# Antibody mutations against a Vibrio DUF3389 domain-containing protein

Target, the Vibrio DUF3389 domain-containing protein: MVISFKSGKVIATLHEIVVKIDGDHCTTLHSQVDAITLIGKGANVITSNSSETKWSVKLDNEEQLKELSAHIGIHIQ

Starting antibody Fv, with heavy (H:) and light (L:) chains each numbered sequentially: VH: EVQLVESGGGVVQPGRSLRLSCAASGFTLSDHFMHWVRQAPGRGLEWVAVIFADGSDKHYVDSVKGRFTISRDNSKNTLYLQMNSLRAEDTAVYFCASLEFGRRNNKNYWGQGTLVTVSS VL: DIQMTQSPSSLSASVGDRVTITCRASQSINNYLNWYQQKPGKAPNLLIFAADKLQSGVPSRFSGSGSGTEFTLTISSLQPEDFAAYYCLQFSSNSLTFGQGTRLEIK

All structures and binding effects here were predicted by computation, not measured experimentally.

## Trial 1: H:D54Y

The starting design served as the first baseline. Its H:Asp54, in CDR-H2, lay against the target's helical residues Ala70 and His71, hydrogen bonding to both, backbone to backbone in the case of Ala70. With tyrosine there, the antibody was expected to be a much weaker binder. No reliable complex emerged, perhaps because a bulky ring could not replace a compact carboxylate beside the helix.

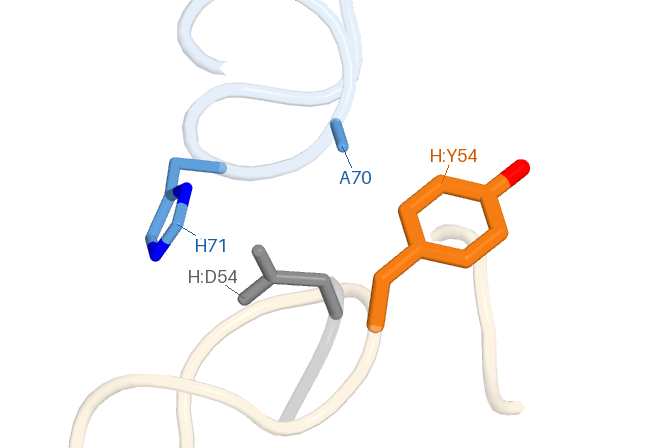
H:D54Y is shown near Ala70 and His71, with the old side chain gray, the new one orange and target residues blue. In every panel, a dashed line is a polar contact in that particular model; the text follows the consensus of the predictions, so the two can differ.

## Trial 2: L:L96A

L:Leu96, in CDR-L3, rested against Leu14 in a target loop. Trimming it to alanine gave what was expected to be a weaker binder. Its placement on the target was uncertain, but a methyl group would plausibly leave a gap in this hydrophobic patch.

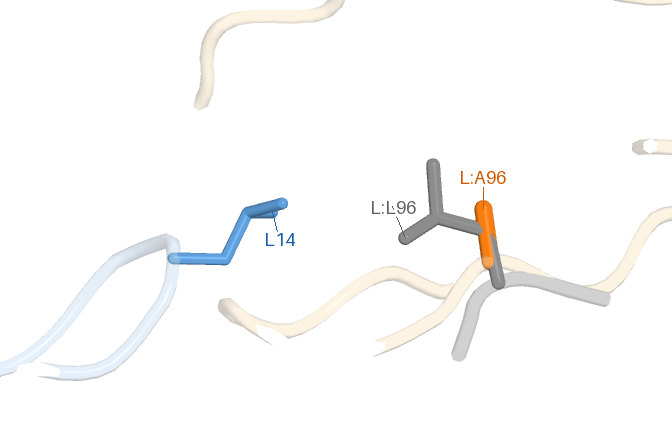
L:L96A is overlaid on the baseline pose beside target Leu14.

## Trial 3: H:F52L and L:F91N

H:Phe52, in CDR-H2, spanned target Thr13, Leu14 and His71. L:Phe91, in CDR-L3, contacted target His15 and hydrogen bonded to it through its backbone. Changing them to leucine and asparagine was expected to make a far weaker binder, with no dependable binding geometry. Losing either aromatic surface could have been responsible.

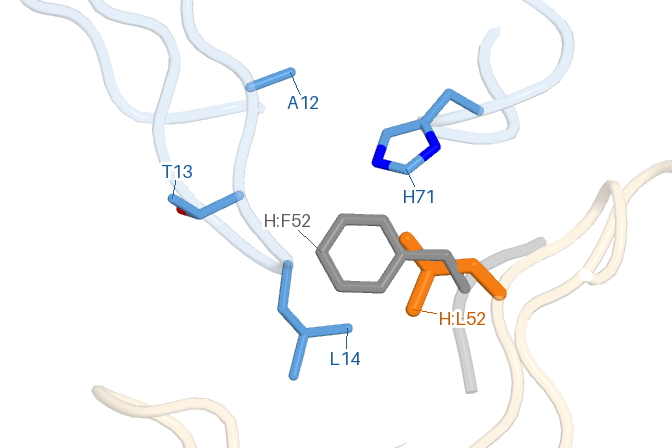
H:F52L is shown with target Ala12, Thr13, Leu14 and His71.

## Trial 4: H:F33V

Valine replaced H:Phe33, a CDR-H1 residue touching target Leu14 and Ile72. Expected binding was about the same, and the baseline stayed. Valine kept Leu14 but no longer reached Ile72, while H:Arg104 lost its packing against target Asp34. A smaller hydrophobic side chain apparently sufficed here.

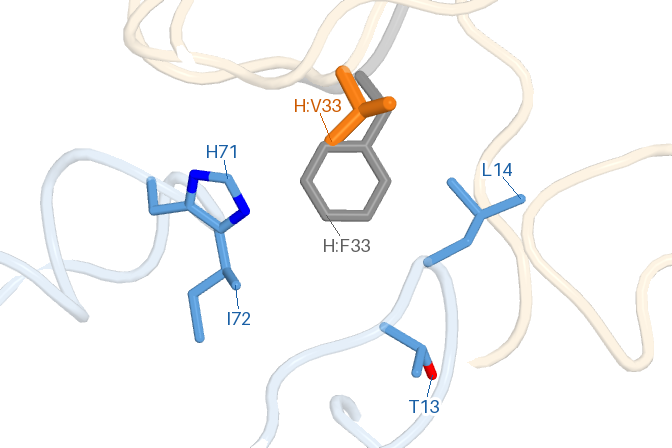
H:F33V is shown among target Thr13, Leu14, His71 and Ile72.

## Trial 5: H:D31Q, H:R103F and L:F91D

H:Asp31, in CDR-H1, lay against target His75 and hydrogen bonded to it. H:Arg103, in CDR-H3, bonded through its backbone to target Asp34, and L:Phe91 met His15. With glutamine, phenylalanine and aspartate in their respective places, a much weaker binder was expected. The complex could not be modelled reliably. Putting a charge in place of the ring beside His15 may have been costly, although that mutation was not isolated.

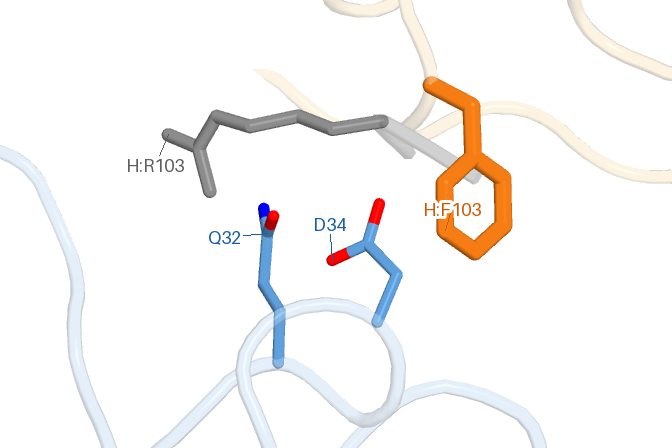
H:R103F is superimposed on the baseline pose near target Gln32 and Asp34.

## Trial 6: H:F52L, H:G102K and H:R103N

Leucine again replaced the H:Phe52 ring at Thr13, Leu14 and His71. In CDR-H3, H:Gly102, which grazed target Gln32 and Asp34, became lysine, and H:Arg103, bonded to Asp34, became asparagine. This combination was expected to be a far weaker binder. Its pose was unresolved, so lost aromatic packing and a disturbed CDR-H3 both remained possible causes.

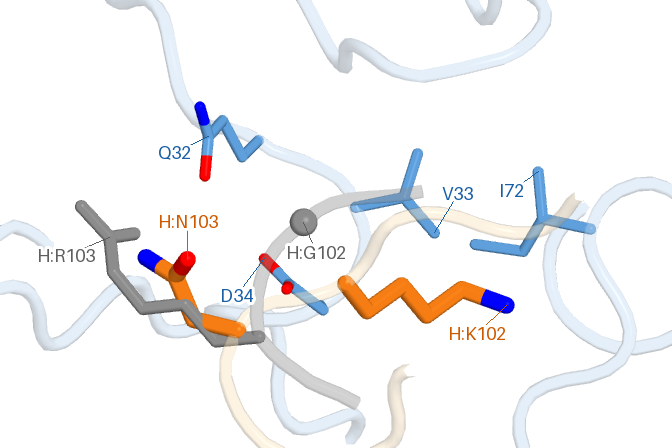
H:G102K and H:R103N are overlaid on the baseline pose with target Gln32, Val33, Asp34 and Ile72.

## Trial 7: H:D31E

H:Asp31, the partner of target His75, was lengthened to glutamate. The variant was expected to bind about as well as the baseline and was not adopted. Glutamate preserved both the hydrogen bond and the packing, suggesting room for a longer acid. Elsewhere, H:Phe101 and L:Leu96 lost contact with target Leu14 at no evident cost.

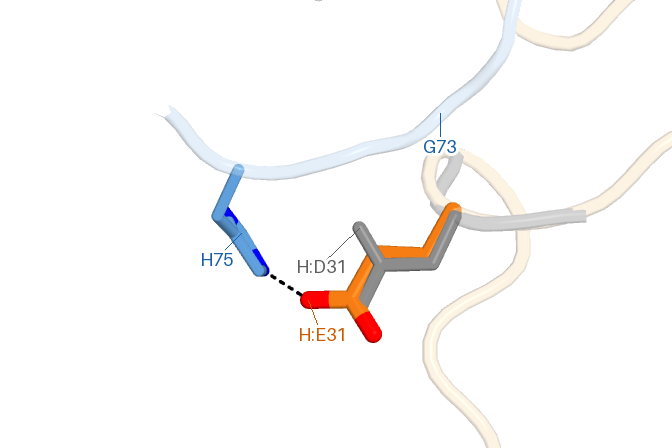
H:D31E is shown beside target Gly73 and His75.

## Trial 8: H:S30A and H:F52L

H:Ser30, in CDR-H1, only brushed target Gly73 and became alanine, while H:Phe52 at Thr13, Leu14 and His71 became leucine. A much weaker binder was expected, and no trustworthy pose was found. Since the serine contributed little contact and H:F52L had also featured in trials 3 and 6, the lost ring was the likelier cause, though it was not tested alone.

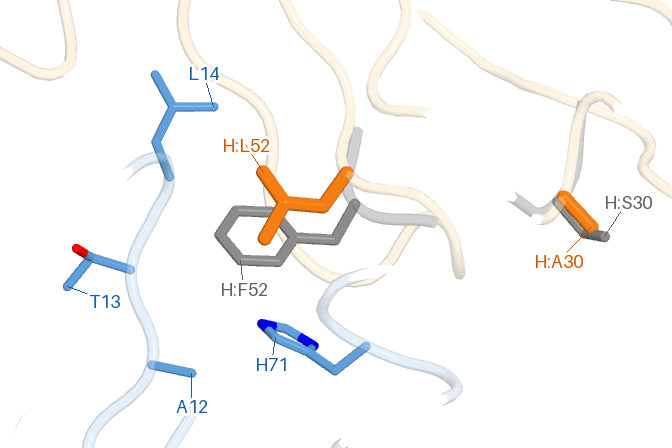
H:F52L and H:S30A are shown with target Ala12, Thr13, Leu14 and His71.

## Trial 9: H:D31L

Leucine removed the charge of H:Asp31, which had hydrogen bonded to target His75. Predicted binding was essentially unchanged, so the baseline stood. Leucine still leaned on His75 without the bond, and H:Phe101 lost its Leu14 contact. Taken with the glutamate result, this suggested that neither the charge nor the hydrogen bond was essential.

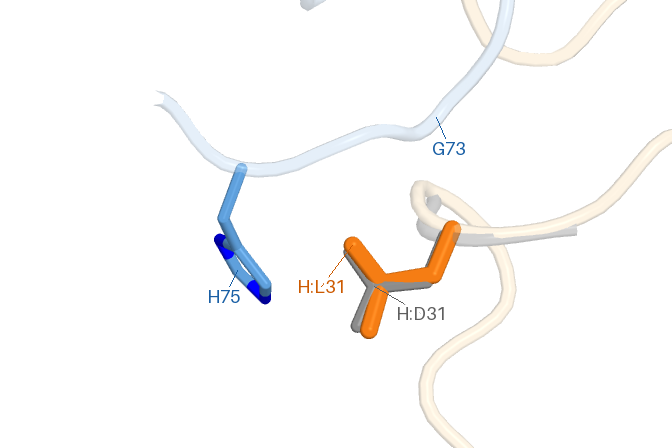
H:D31L is shown next to target Gly73 and His75.

## Trial 10: H:D31F and H:D54N

Phenylalanine replaced H:Asp31 at target His75, and asparagine replaced H:Asp54 at Ala70 and His71. The pair was expected to yield a weaker binder, and its position on the target was unclear. Asparagine keeps aspartate's shape without its charge, so His71 may favor a carboxylate, but the ring at H:31 could also have interfered.

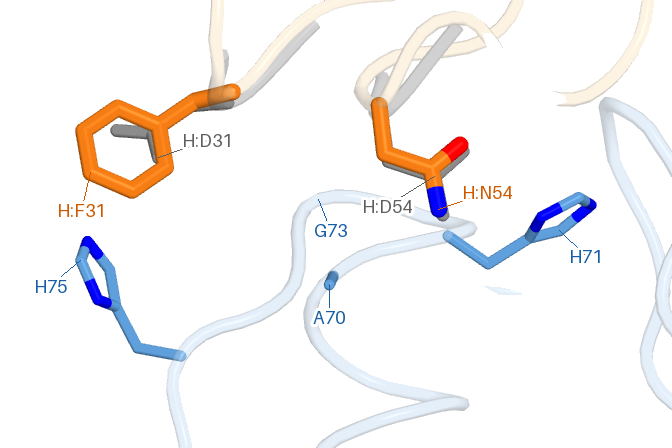
H:D54N and H:D31F are shown with target Ala70, His71, Gly73 and His75.

## Trial 11: H:S56G

H:Ser56, in CDR-H2, hydrogen bonded to target His71. Removing its side chain produced an antibody expected to be a stronger binder, which became the baseline. Glycine made only glancing contact with His71, but neighboring H:Asp57 now lay against that histidine and hydrogen bonded to it. Glycine's flexibility may have let the loop bring this acid into place.

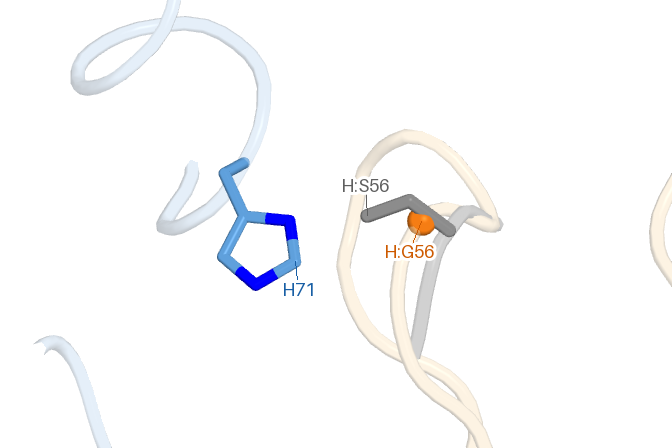
H:S56G is shown beside target His71.

## Trial 12: H:D54S and L:F91Y

H:Asp54, at target Ala70 and His71, became serine, and L:Phe91, whose backbone bonded to target His15, became tyrosine. Together they were expected to make a much weaker binder. No credible complex was obtained, and the loss of the carboxylate could not be separated from the addition of a hydroxyl to the ring.

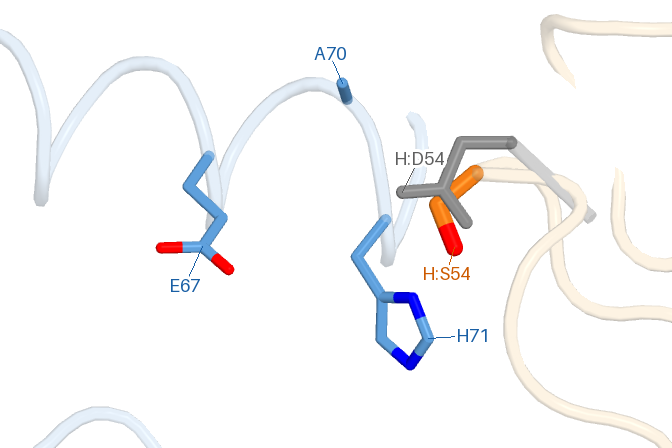
H:D54S is laid over the baseline pose near target Glu67, Ala70 and His71.

## Trial 13: H:D57E and L:S92D

H:Asp57, which engaged target His71 and hydrogen bonded to the backbone of target Met1, became glutamate. L:Ser92, a CDR-L3 residue skimming target His15, became aspartate. The double mutant was expected to be a stronger binder, and both mutations entered the baseline. Each new residue kept its predecessor's contacts, which therefore did not explain the gain. Acids can pair favorably with histidines, but neither mutation could be credited individually.

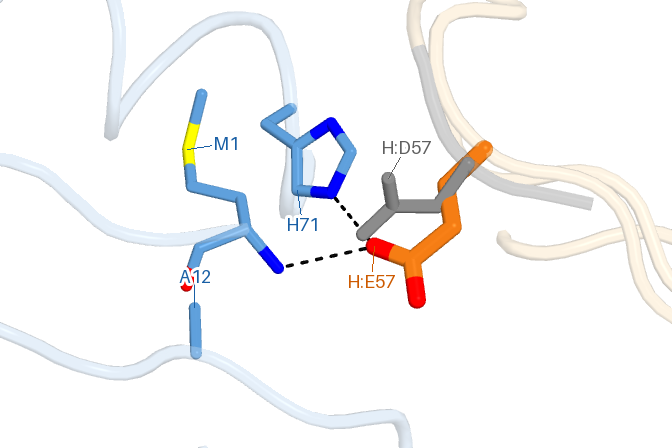
H:D57E is shown with target Met1, Ala12 and His71.

## Trial 14: H:L29F, H:F33L and H:R103Y

H:Leu29, in CDR-H1, had no persistent target contact and became phenylalanine. H:Phe33, against Leu14 and Ile72, became leucine. H:Arg103, which by now touched target Val33 and bonded to the backbones of Ile72 and Gly73, became tyrosine. The result was expected to be a stronger binder, and all three were carried forward.

H:Phe29 still had no steady contact, and H:Leu33 retained both hydrophobic partners. H:Tyr103 settled against target Gln32, while its backbone and that of H:Arg104 bonded to Asp34. A better seated CDR-H3 was one plausible explanation, though the contributions were not separated.

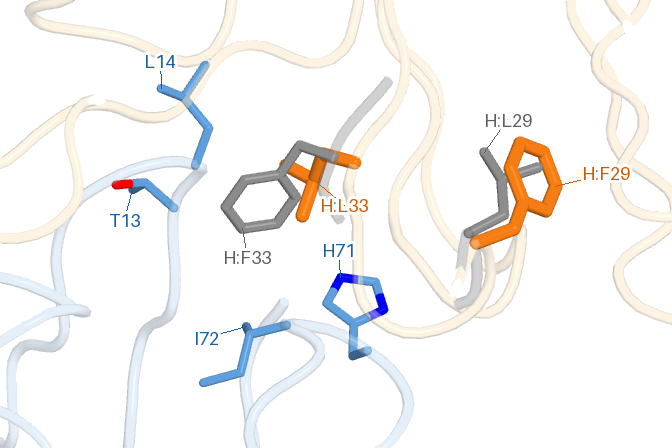
H:F33L and H:L29F are shown with target Thr13, Leu14, His71 and Ile72.

## Trial 15: L:F91T and L:D92L

Threonine replaced L:Phe91, which lay against target His15 and bonded to it, and leucine replaced L:Asp92, which only grazed it. The variant was expected to be a far weaker binder. Both new residues made backbone hydrogen bonds to His15, but the packing from L:91 disappeared. L:Tyr32 took over from H:Tyr103 against target Gln32, and H:Arg104 added a bond to the Asp34 backbone. The extra hydrogen bonds apparently could not compensate for losing the ring, the acid or both.

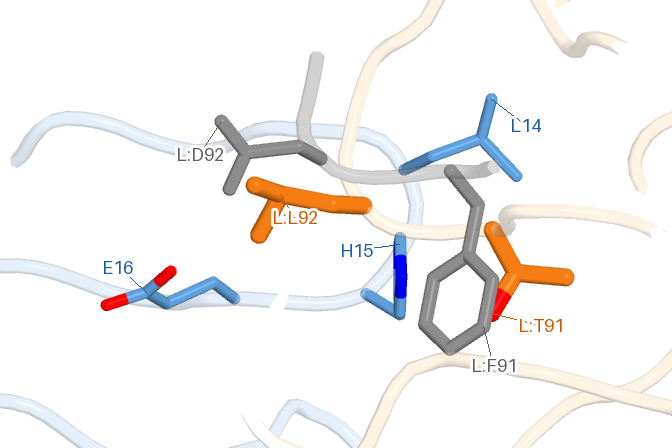
L:F91T and L:D92L are shown with target Leu14, His15 and Glu16.

## Trial 16: H:D54S

Serine alone now replaced H:Asp54 at target Ala70 and His71. A much weaker binder was expected, again without a well-defined pose. This mutation could therefore have accounted for trial 12, leaving the effect of L:F91Y unknown. Along with the tyrosine and asparagine variants at H:54, it suggested that the site favors aspartate's combination of size and charge.

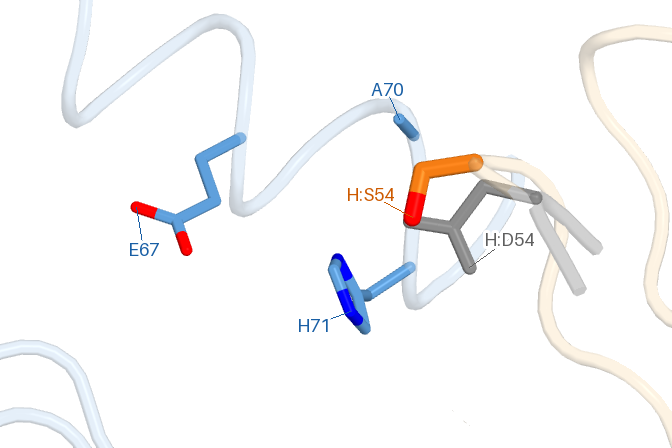
H:D54S is shown near target Glu67, Ala70 and His71.

## Trial 17: H:F52G, H:Y103K and L:F91N

Glycine replaced H:Phe52 at Thr13, Leu14 and His71, lysine replaced H:Tyr103 at Gln32 and Asp34, and asparagine replaced L:Phe91 at His15. This antibody was expected to be a far weaker binder and could not be placed reliably. Removing aromatic rings from three parts of the interface probably sacrificed too much packing, with each one's share unknown.

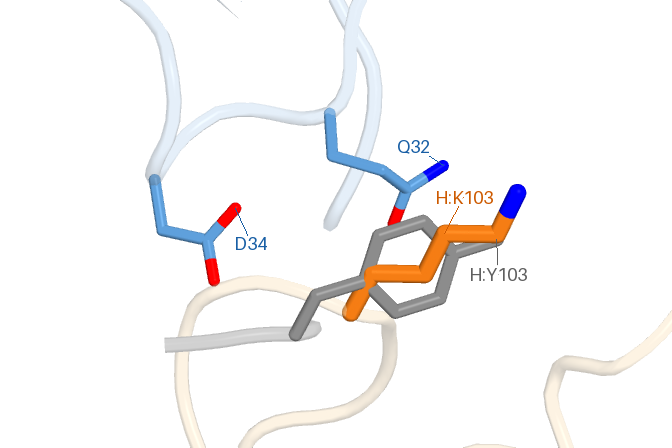
H:Y103K is superimposed on the baseline pose beside target Gln32 and Asp34.

## Trial 18: L:F91W

L:Phe91, resting against target His15 and bonded to it through the backbone, was enlarged to tryptophan. This was expected to give a stronger binder and became the baseline. Tryptophan kept both interactions, and L:Asp92 gained a backbone hydrogen bond to His15. The broader ring may have covered the histidine better and helped position CDR-L3.

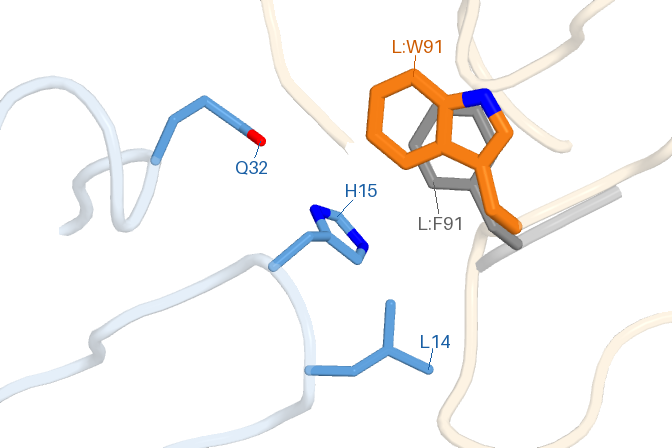
L:F91W is shown with target Leu14, His15 and Gln32.

## The resulting design

The best design came from trial 18 and carried H:L29F, H:F33L, H:S56G, H:D57E, H:R103Y, L:F91W and L:S92D. It had a confidently modelled interface and was expected to be a much stronger binder than the starting antibody.

Its sequence: VH: EVQLVESGGGVVQPGRSLRLSCAASGFTFSDHLMHWVRQAPGRGLEWVAVIFADGGEKHYVDSVKGRFTISRDNSKNTLYLQMNSLRAEDTAVYFCASLEFGYRNNKNYWGQGTLVTVSS VL: DIQMTQSPSSLSASVGDRVTITCRASQSINNYLNWYQQKPGKAPNLLIFAADKLQSGVPSRFSGSGSGTEFTLTISSLQPEDFAAYYCLQWDSNSLTFGQGTRLEIK

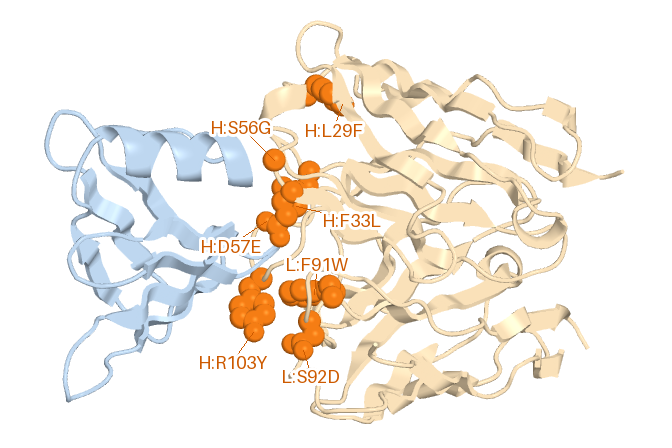
The whole final complex is shown with the target pale blue, the binder pale orange and side chains that differ from the start as orange spheres.

## What this target wants from a binder

At the target helix bearing Ala70 and His71, the predictions favored aspartate at H:54, glycine at H:56 and an acid at H:57, which also reached Met1. Around target Leu14 they favored hydrophobic side chains: phenylalanine at H:52, leucine at L:96, and any of phenylalanine, leucine or valine at H:33.

Target His15 was best served by tryptophan at L:91, with backbone hydrogen bonds from L:91 and L:Asp92. Near Gln32 and Asp34, the favored design used H:Tyr103 and backbone bonds from CDR-H3, although the tyrosine was only tested alongside other mutations. Opposite His75, H:31 accepted aspartate, glutamate or leucine.

The predictions argued against replacing H:Asp54 or shortening L:Leu96 to alanine. Judging from combined mutations only, they also disfavored removing the ring at H:52 or putting a small polar residue at L:91.